# Fitting a minibinder to an archaeal peptidase domain

How can a binder cover exposed hydrophobic side chains while accommodating the charges beside them? That is the problem posed by this site on a Peptidase S24/S26A/S26B/S26C domain-containing protein from a Euryarchaeota archaeon.

Target sequence: MFHKKLIKLISGKYRLILIRGESMLPTLRNGQITWVDYSKDALKNLKIGDVVLFKNPFGKNLIVKRIFKFDENKGFWMKGDNKNILESTDSEVFGYVKFELLKGKICIRK

Starting binder, 88 residues: MSEEIKRIKSELRDKAMEVNNEDAKEALGRILTLAVKEGATEEEVRRTFEEVRREIRGLLSKSEADELIPIIDRLEEAVLRRARRRAQ

In silico complex, binder last:
């Protein structure tokens, strides 16, 4: 595991991002720095429950959300983890997110 | 969110996804967001929808705008009904 992270870091496939907002609480905190796996293998092996970085379909910003559902033809249905937010900028707003908008997988510690 | 708003929102979202203008998509995203947010005031709804219609007419072809505007109008009407009820 450590050697695989080192290889991905050297190749530029593993990069840090700063988390902004509270929609992923308690999993990710506002101001938290976390690793993103940008490799094609990470994106090809995505599963329900994974947390991903993707382009907002209706904006220019990047978004971090959890994959809640998958449809082979439509893509991924995204939701935030924070149950205390009544309104969320997620797939209720933008619908299924196609694979081409995905940028990377957020590395979540167990 | 009511089933009426959900249905109109989904119709608009599906058509907006096919738009090839990023600024127009961003504008449409603003009213899709208002449809999901239940606390918007009547003034905020009217102002935002009017701004988006103006942007859509300026950014897209007449054919594209004519397809979207009726849906935008129906969504605004439904969201305004929600906002008025919350103000009472």
């Amino acid at each position: 595991m450590f050697h695989k992270k080192l290889i991905k870091l050297i190749s530029g496939k593993y990069r840090l991002i700063l988390i902004r907002g509270e929609s992923m609480l308690p999993t990710l905190r506002n101001g938290q720095i976390t690793w993103v796996d940008y490799s094609k293998d990470a994106l090809k092996n995505l599963k329900i429950g994974d947390v991903v970085l993707f382009k907002n379909p209706f904006g220019k910003n990047l978004i971090v959300k959890r994959i809640f559902k998958f449809d082979e033809n439509k893509g991924f249905w995204m939701k935030g983890d924070n149950k205390n937010i009544l309104e969320s900028t997620d797939s209720e707003v933008f619908g299924y997110v196609k694979f081409e908008l995905l940028k990377g997988k957020i590395c979540i510690r167990k | 969110m009511s089933e009426e708003i959900k249905r109109i929102k989904s119709e608009l979202r599906d058509k907006a996804m096919e738009v090839n203008n990023e600024d127009a998509k961003e504008a449409l995203g603003r009213i899709l967001t208002l449809a999901v947010k239940e606390g918007a005031t009547e003034e905020e709804v009217r102002r935002t929808f009017e701004e988006v219609r103006r942007e859509i007419r300026g950014l897209l072809s007449k054919s594209e705008a004519d397809e979207l505007i009726p849906i935008i109008d129906r969504l605004e009407e439904a969201v305004l009904r929600r906002a008025r009820r919350r103000a009472q």

All structures and outcomes here are computed predictions, and none has been checked by experiment.

Initially, the binder's first two helices meet around target F58, and the loop after helix 2 reaches target E87. Each step is compared with the baseline, the best design so far.

## Step 1

Problem: Is it worth changing the binder's R to Q at position 13, M to Q at 17, E to K at 18 and T to P at 33?

Solution: Probably not; binding is predicted to fall. In helix 1, R13 lies against target F58, F94 and G95, whereas Q13 keeps F58 and hydrogen-bonds to the V93 backbone. Q17 loses target P57, and position 18 has no steady contact either way. P33 sits more firmly on target V93, though proline may strain helix 2. No single change can be blamed.

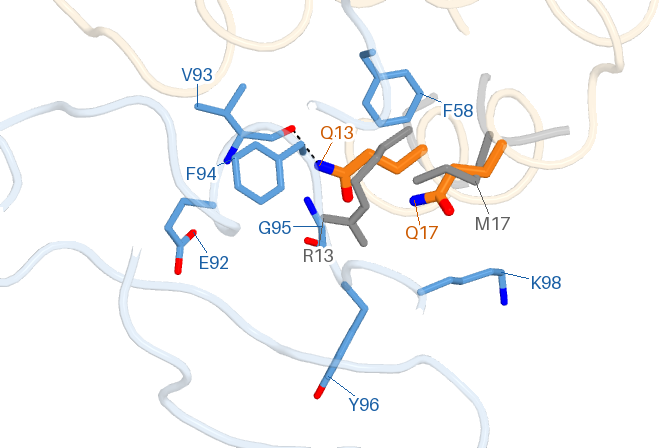
R to Q at position 13 and M to Q at 17 near target F58, V93 and F94, with old side chains gray, new ones orange and target residues blue. Dashes in these pictures mark polar contacts in a single prediction; the text follows the consensus of the predictions, so the two can differ.

## Step 2

Problem: What outcome is expected from A to G at binder position 16?

Solution: Predicted binding improves, and this becomes the baseline. A16 in helix 1 rests on target F58, which glycine only grazes. Elsewhere, binder K9 gains a salt bridge with target E92, and binder E26 meets target K60. Removing the methyl group may let the helices settle more favorably.

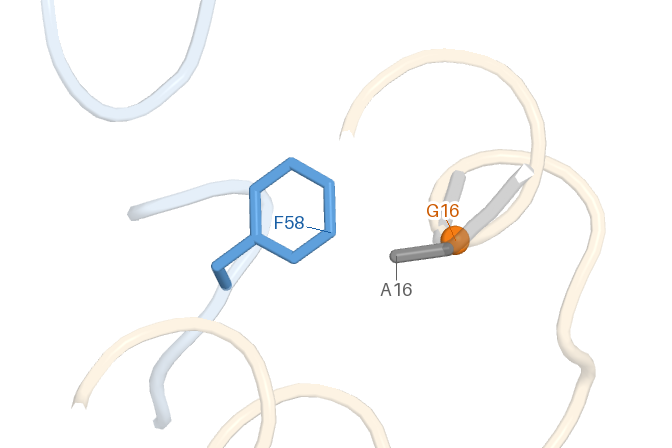
A to G at position 16, beside target F58.

## Step 3

Problem: Is E to P at binder position 38 predicted to strengthen or weaken binding?

Solution: It is predicted to weaken it, so the baseline stands. Both residues at this loop position merely brush target E87, and the contacts do not explain the loss.

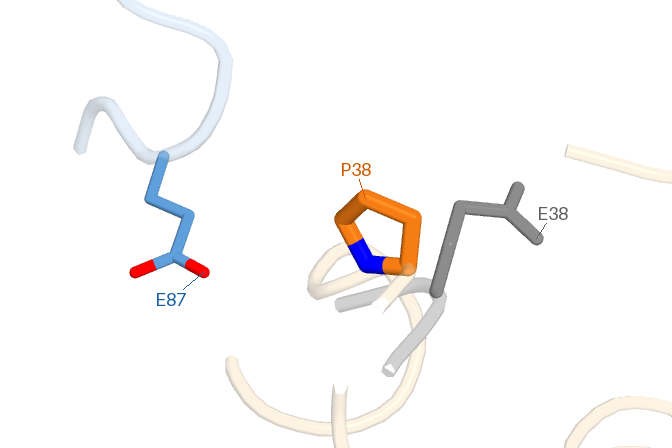
E to P at position 38, beside target E87.

## Step 4

Problem: True or false: L to I at binder position 32 would favor binding?

Solution: False; predicted binding falls sharply. L32 in helix 2 contacts target F58, and isoleucine touches both F58 and V93, so no lost contact accounts for this. Isoleucine branches next to the backbone, which may suit the helix or its packing less well.

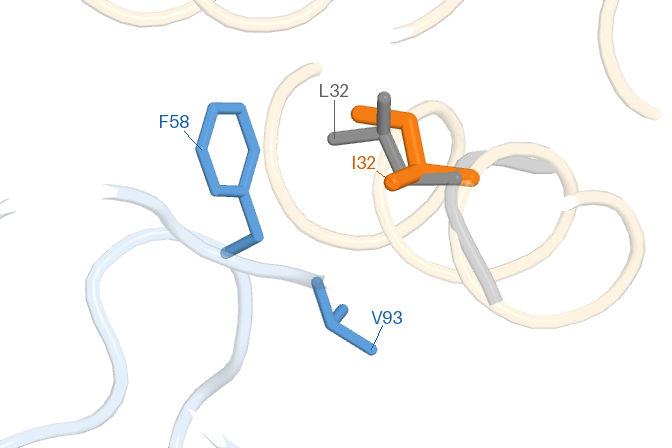
L to I at position 32, with target F58 and V93.

## Step 5

Problem: Would it pay to change the binder's R to H at position 13, E to D at 22, V to F at 36 and K to R at 37?

Solution: Probably not; a large drop in binding is predicted. In the baseline, R13 covers target F58, F94 and G95, E22 pairs with target K55, V36 meets target E92 and V93, and K37 reaches target E87. The variant cannot be placed reliably, so its contacts and the cause are unknown.

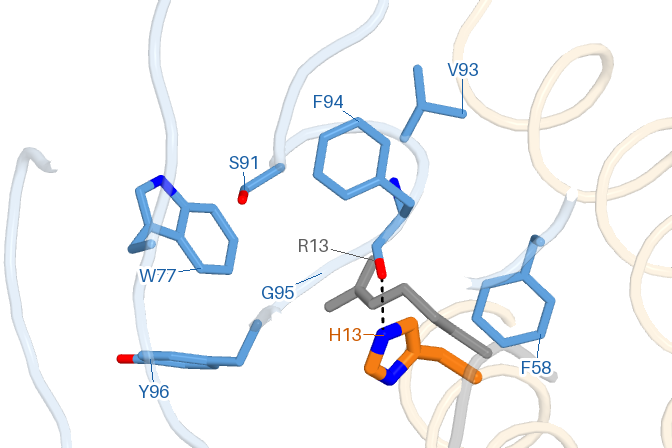
R to H at position 13, near target F58, F94 and G95.

## Step 6

Problem: How should G to F at binder position 16 compare with the baseline?

Solution: Binding is expected to be severely impaired. Glycine skims target F58, while the phenylalanine variant has no dependable bound arrangement. Since even alanine does worse than glycine, there is probably little room beside the target's ring.

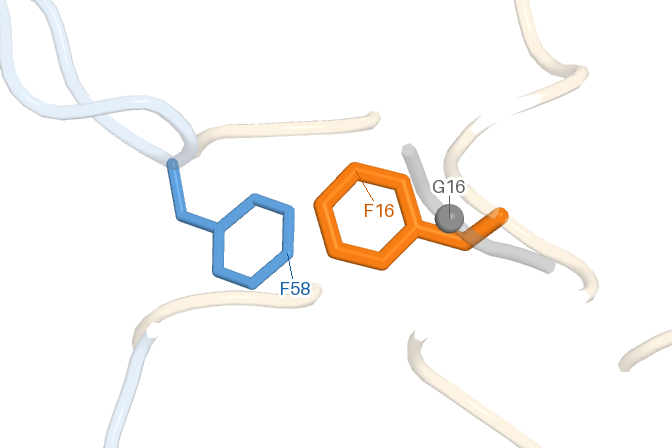
G to F at position 16, beside target F58.

## Step 7

Problem: Does K to V at binder position 25 strengthen or weaken predicted binding?

Solution: It is predicted to weaken it greatly. K25 in helix 2 lies against target F58, and with valine the binder's placement becomes uncertain. Lysine's long hydrocarbon stem may cover the ring in a way that short, branched valine cannot.

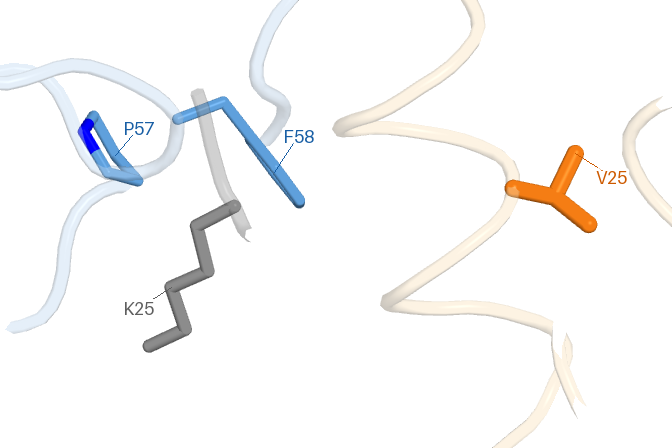
K to V at position 25, overlaid on the earlier design's pose near target P57 and F58.

## Step 8

Problem: True or false: E to S at binder position 26 would help binding?

Solution: False; predicted binding is about the same, and E26 stays. This helix 2 glutamate rests against target G59 and K60, whereas serine only grazes them and F58. Close packing here appears dispensable.

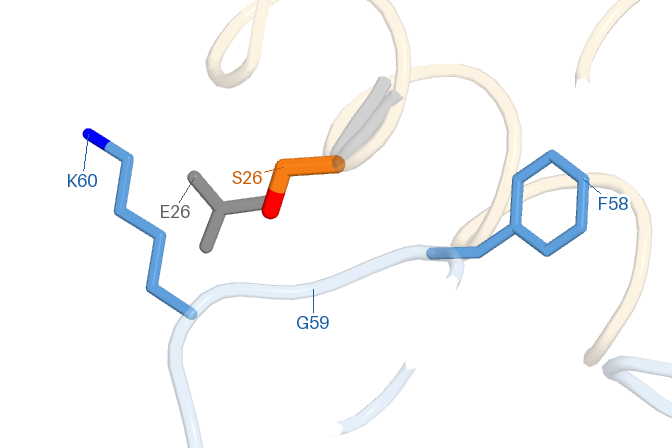
E to S at position 26, with target F58, G59 and K60.

## Step 9

Problem: Is K to P at binder position 9 worth making?

Solution: Probably not; binding is predicted to fall steeply. K9 forms a salt bridge with target E92 and a hydrogen bond to its backbone. The variant yields no trustworthy complex. Proline can supply neither interaction and, lacking a backbone amide hydrogen, may also disrupt helix 1.

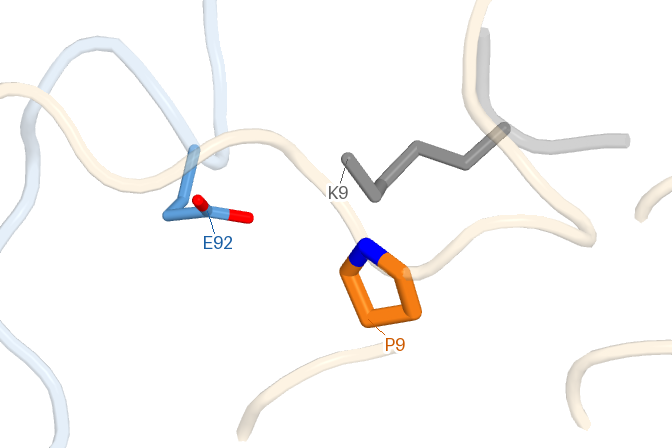
K to P at position 9, overlaid on the earlier design's pose beside target E92.

## Step 10

Problem: What is the expected effect of M to G at binder position 17?

Solution: Binding is predicted to improve, and G17 joins G16 in the baseline. Methionine contacts target P57 and F58, while glycine hardly reaches F58. As at position 16, less bulk on helix 1 may leave the target's loop more room.

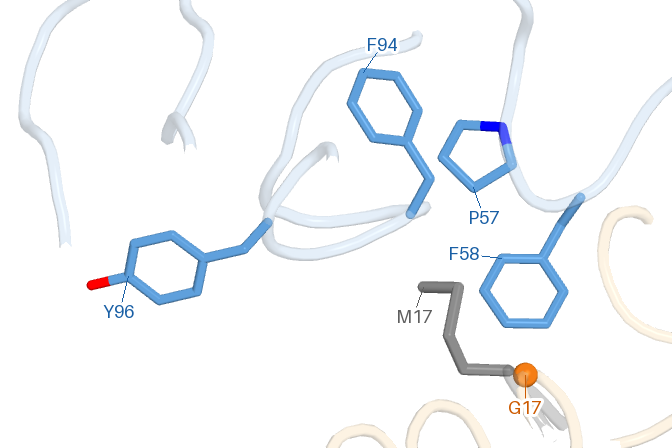
M to G at position 17, near target P57 and F58.

## Step 11

Problem: Is binding predicted to strengthen or weaken with E to A at binder position 3, K to M at 9, T to Q at 33 and E to P at 38?

Solution: It is predicted to strengthen, and all four changes enter the baseline. Where T33 in helix 2 only brushes target V93, the longer Q33 rests on it and hydrogen-bonds to target T89. M9 gives up lysine's bonds to target E92, lightly touching E92 and V93. P38 trades a backbone hydrogen bond to target E87 for packing against it, and position 3 has no steady contact before or after.

Q33 is a plausible contributor, but no variant isolates it. P38 alone is unfavorable in step 3, so it may simply be carried along.

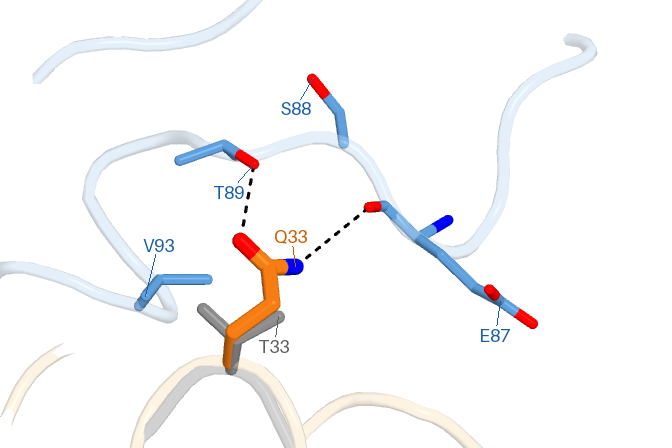
T to Q at position 33, with target E87, S88, T89 and V93.

## Step 12

Problem: True or false: E to R at binder position 26 would favor binding?

Solution: False; it is predicted to disfavor binding. Both residues contact target G59 and K60, but this baseline's salt bridge to K60 gives way to two neighboring positive charges. Given that neutral serine is tolerated in step 8, repulsion is the likely cause.

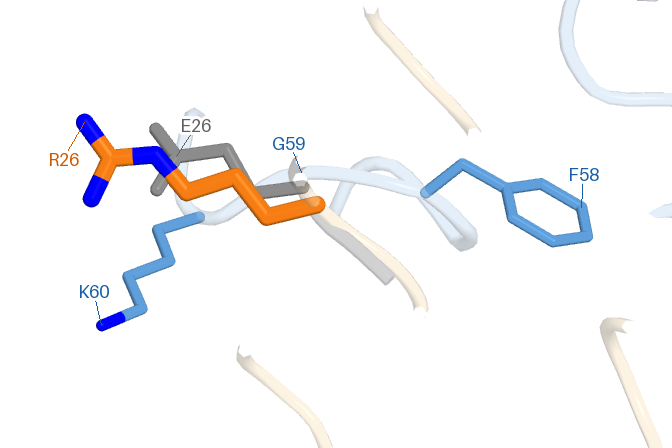
E to R at position 26, near target G59 and K60.

## Step 13

Problem: Would R to F at binder position 13 be worthwhile?

Solution: Probably not; much weaker binding is predicted. R13 now hydrogen-bonds to the backbone of target E92 and V93 while lying across F58, F94 and G95. The variant has no reliable placement. Phenylalanine offers hydrophobic surface but no side-chain hydrogen-bond donor, which may explain the loss.

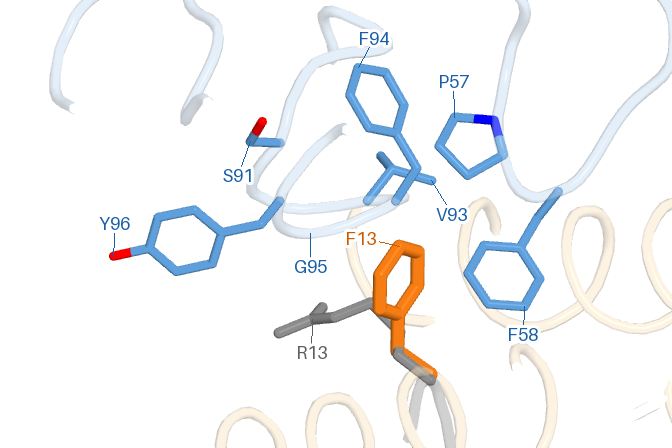
R to F at position 13, overlaid on the earlier design's pose near target F58, V93 and F94.

## Step 14

Problem: What is expected from R to L at binder position 13, G to Y at 17, E to D at 22 and L to I at 32?

Solution: Predicted binding is heavily impaired, with no credible bound arrangement. In the baseline, R13 and L32 both engage target F58 and V93, G17 skims F58, and E22 pairs with target K55. Isoleucine at 32 is costly alone in step 4, and losing arginine or crowding position 17 could add to that.

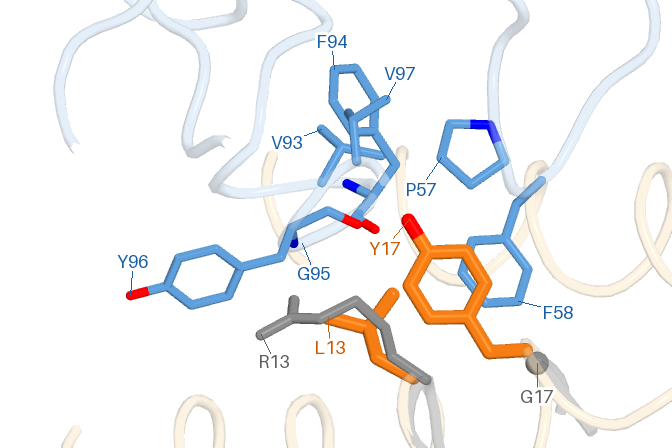
R to L at position 13 and G to Y at 17, overlaid on the earlier design's pose near target P57, F58 and F94.

## Step 15

Problem: Does E to D at binder position 22, by itself, strengthen or weaken predicted binding?

Solution: Neither; predicted binding stays about the same, and E22 remains. Glutamate in helix 2 forms a salt bridge with target K55, while the shorter aspartate scarcely reaches K55 and K60. The bridge seems to add little, perhaps because water competes for these charges.

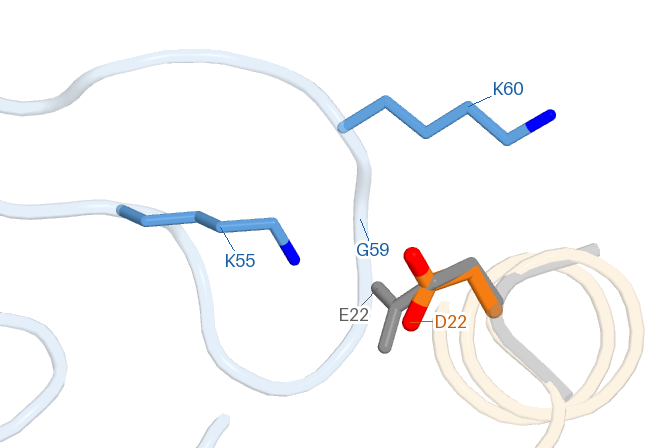
E to D at position 22, near target K55 and K60.

## Step 16

Problem: True or false: E to N at binder position 26 would improve binding?

Solution: False; predicted binding is essentially unaffected, and the baseline holds. Asparagine stays against target G59 and K60 without the salt bridge, and binder K37 loses its packing with target E87. Like serine, it suggests that position 26 needs no negative charge.

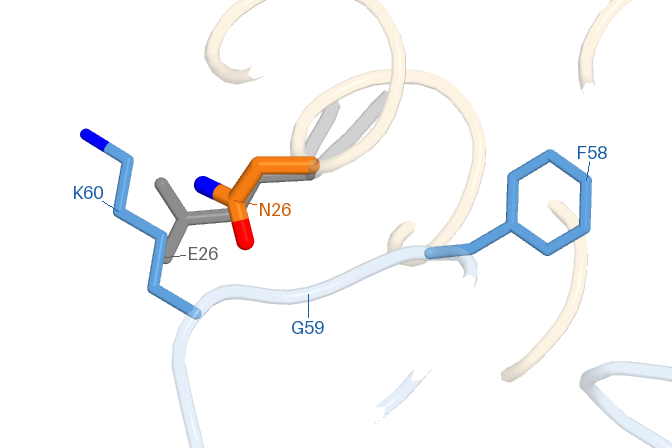
E to N at position 26, near target G59 and K60.

## Step 17

Problem: Is it worth changing M to F at binder position 9?

Solution: Probably not; a large loss of binding is predicted. Phenylalanine presses on target E92 and V93, which methionine only brushes, but binder Q33 loses its packing on V93. The rigid ring may disturb the neighboring fit.

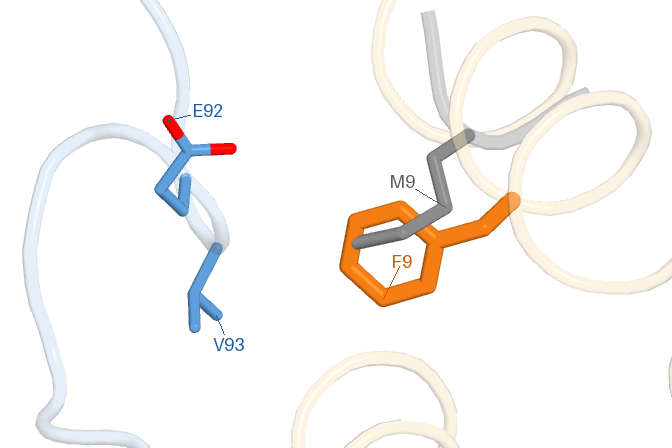
M to F at position 9, with target E92 and V93.

## Step 18

Problem: How is the binder expected to fare with R to K at position 13, E to P at 22, E to R at 26 and L to Y at 28?

Solution: Predicted binding is far poorer, and the complex cannot be modelled reliably. The changes replace R13, with its bonds to the target backbone, the partners of target K55 and K60, and L28 in helix 2, which touches target F58. R26 is unfavorable alone in step 12, but each change's share is unknown.

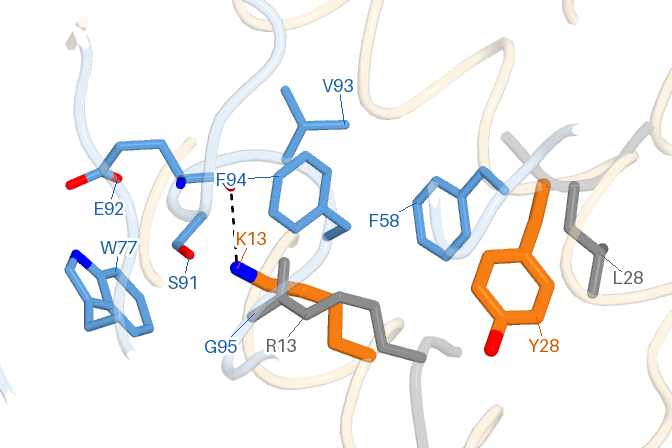
R to K at position 13 and L to Y at 28, near target F58, E92 and V93.

## The resulting design

The best design comes from step 11 and is predicted to bind far better than the start. It carries E to A at position 3, K to M at 9, A to G at 16, M to G at 17, T to Q at 33 and E to P at 38.

Final sequence: MSAEIKRIMSELRDKGGEVNNEDAKEALGRILQLAVKPGATEEEVRRTFEEVRREIRGLLSKSEADELIPIIDRLEEAVLRRARRRAQ

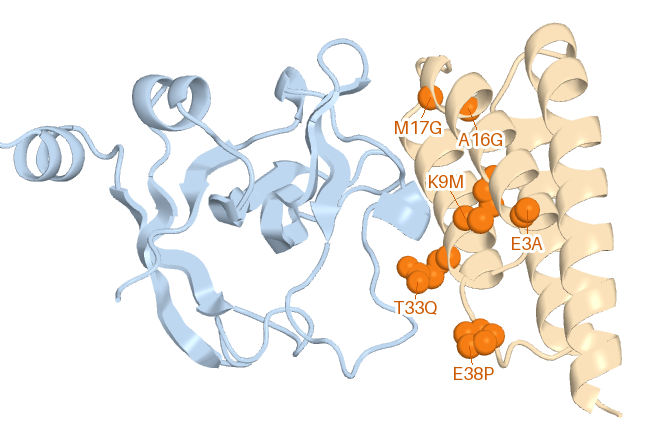
The whole final complex, with the target pale blue, the binder pale orange and side chains that differ from the start as orange spheres.

## What does this target want from a binder?

The predictions favor a roomy cradle for target F58, lined by binder R13, K25, L28 and L32, with glycine at 16 and 17. Position 13 favors arginine, which combines packing with hydrogen bonds to the target backbone. Position 25 favors long lysine over valine, and 32 favors leucine over isoleucine.

Beside this cradle, binder Q33 and V36 cover target V93, Q33 bonds to target T89, and K37 and P38 meet target E87, though none is shown to help by itself. The acidic positions appear more forgiving: 22 accepts aspartate, and 26 accepts neutral polar residues.

The predictions argue against phenylalanine at 9, 13 or 16, proline at 9, and a positive charge at 26 facing target K60. Around F58, they suggest that leaving space can be worth more than adding contact.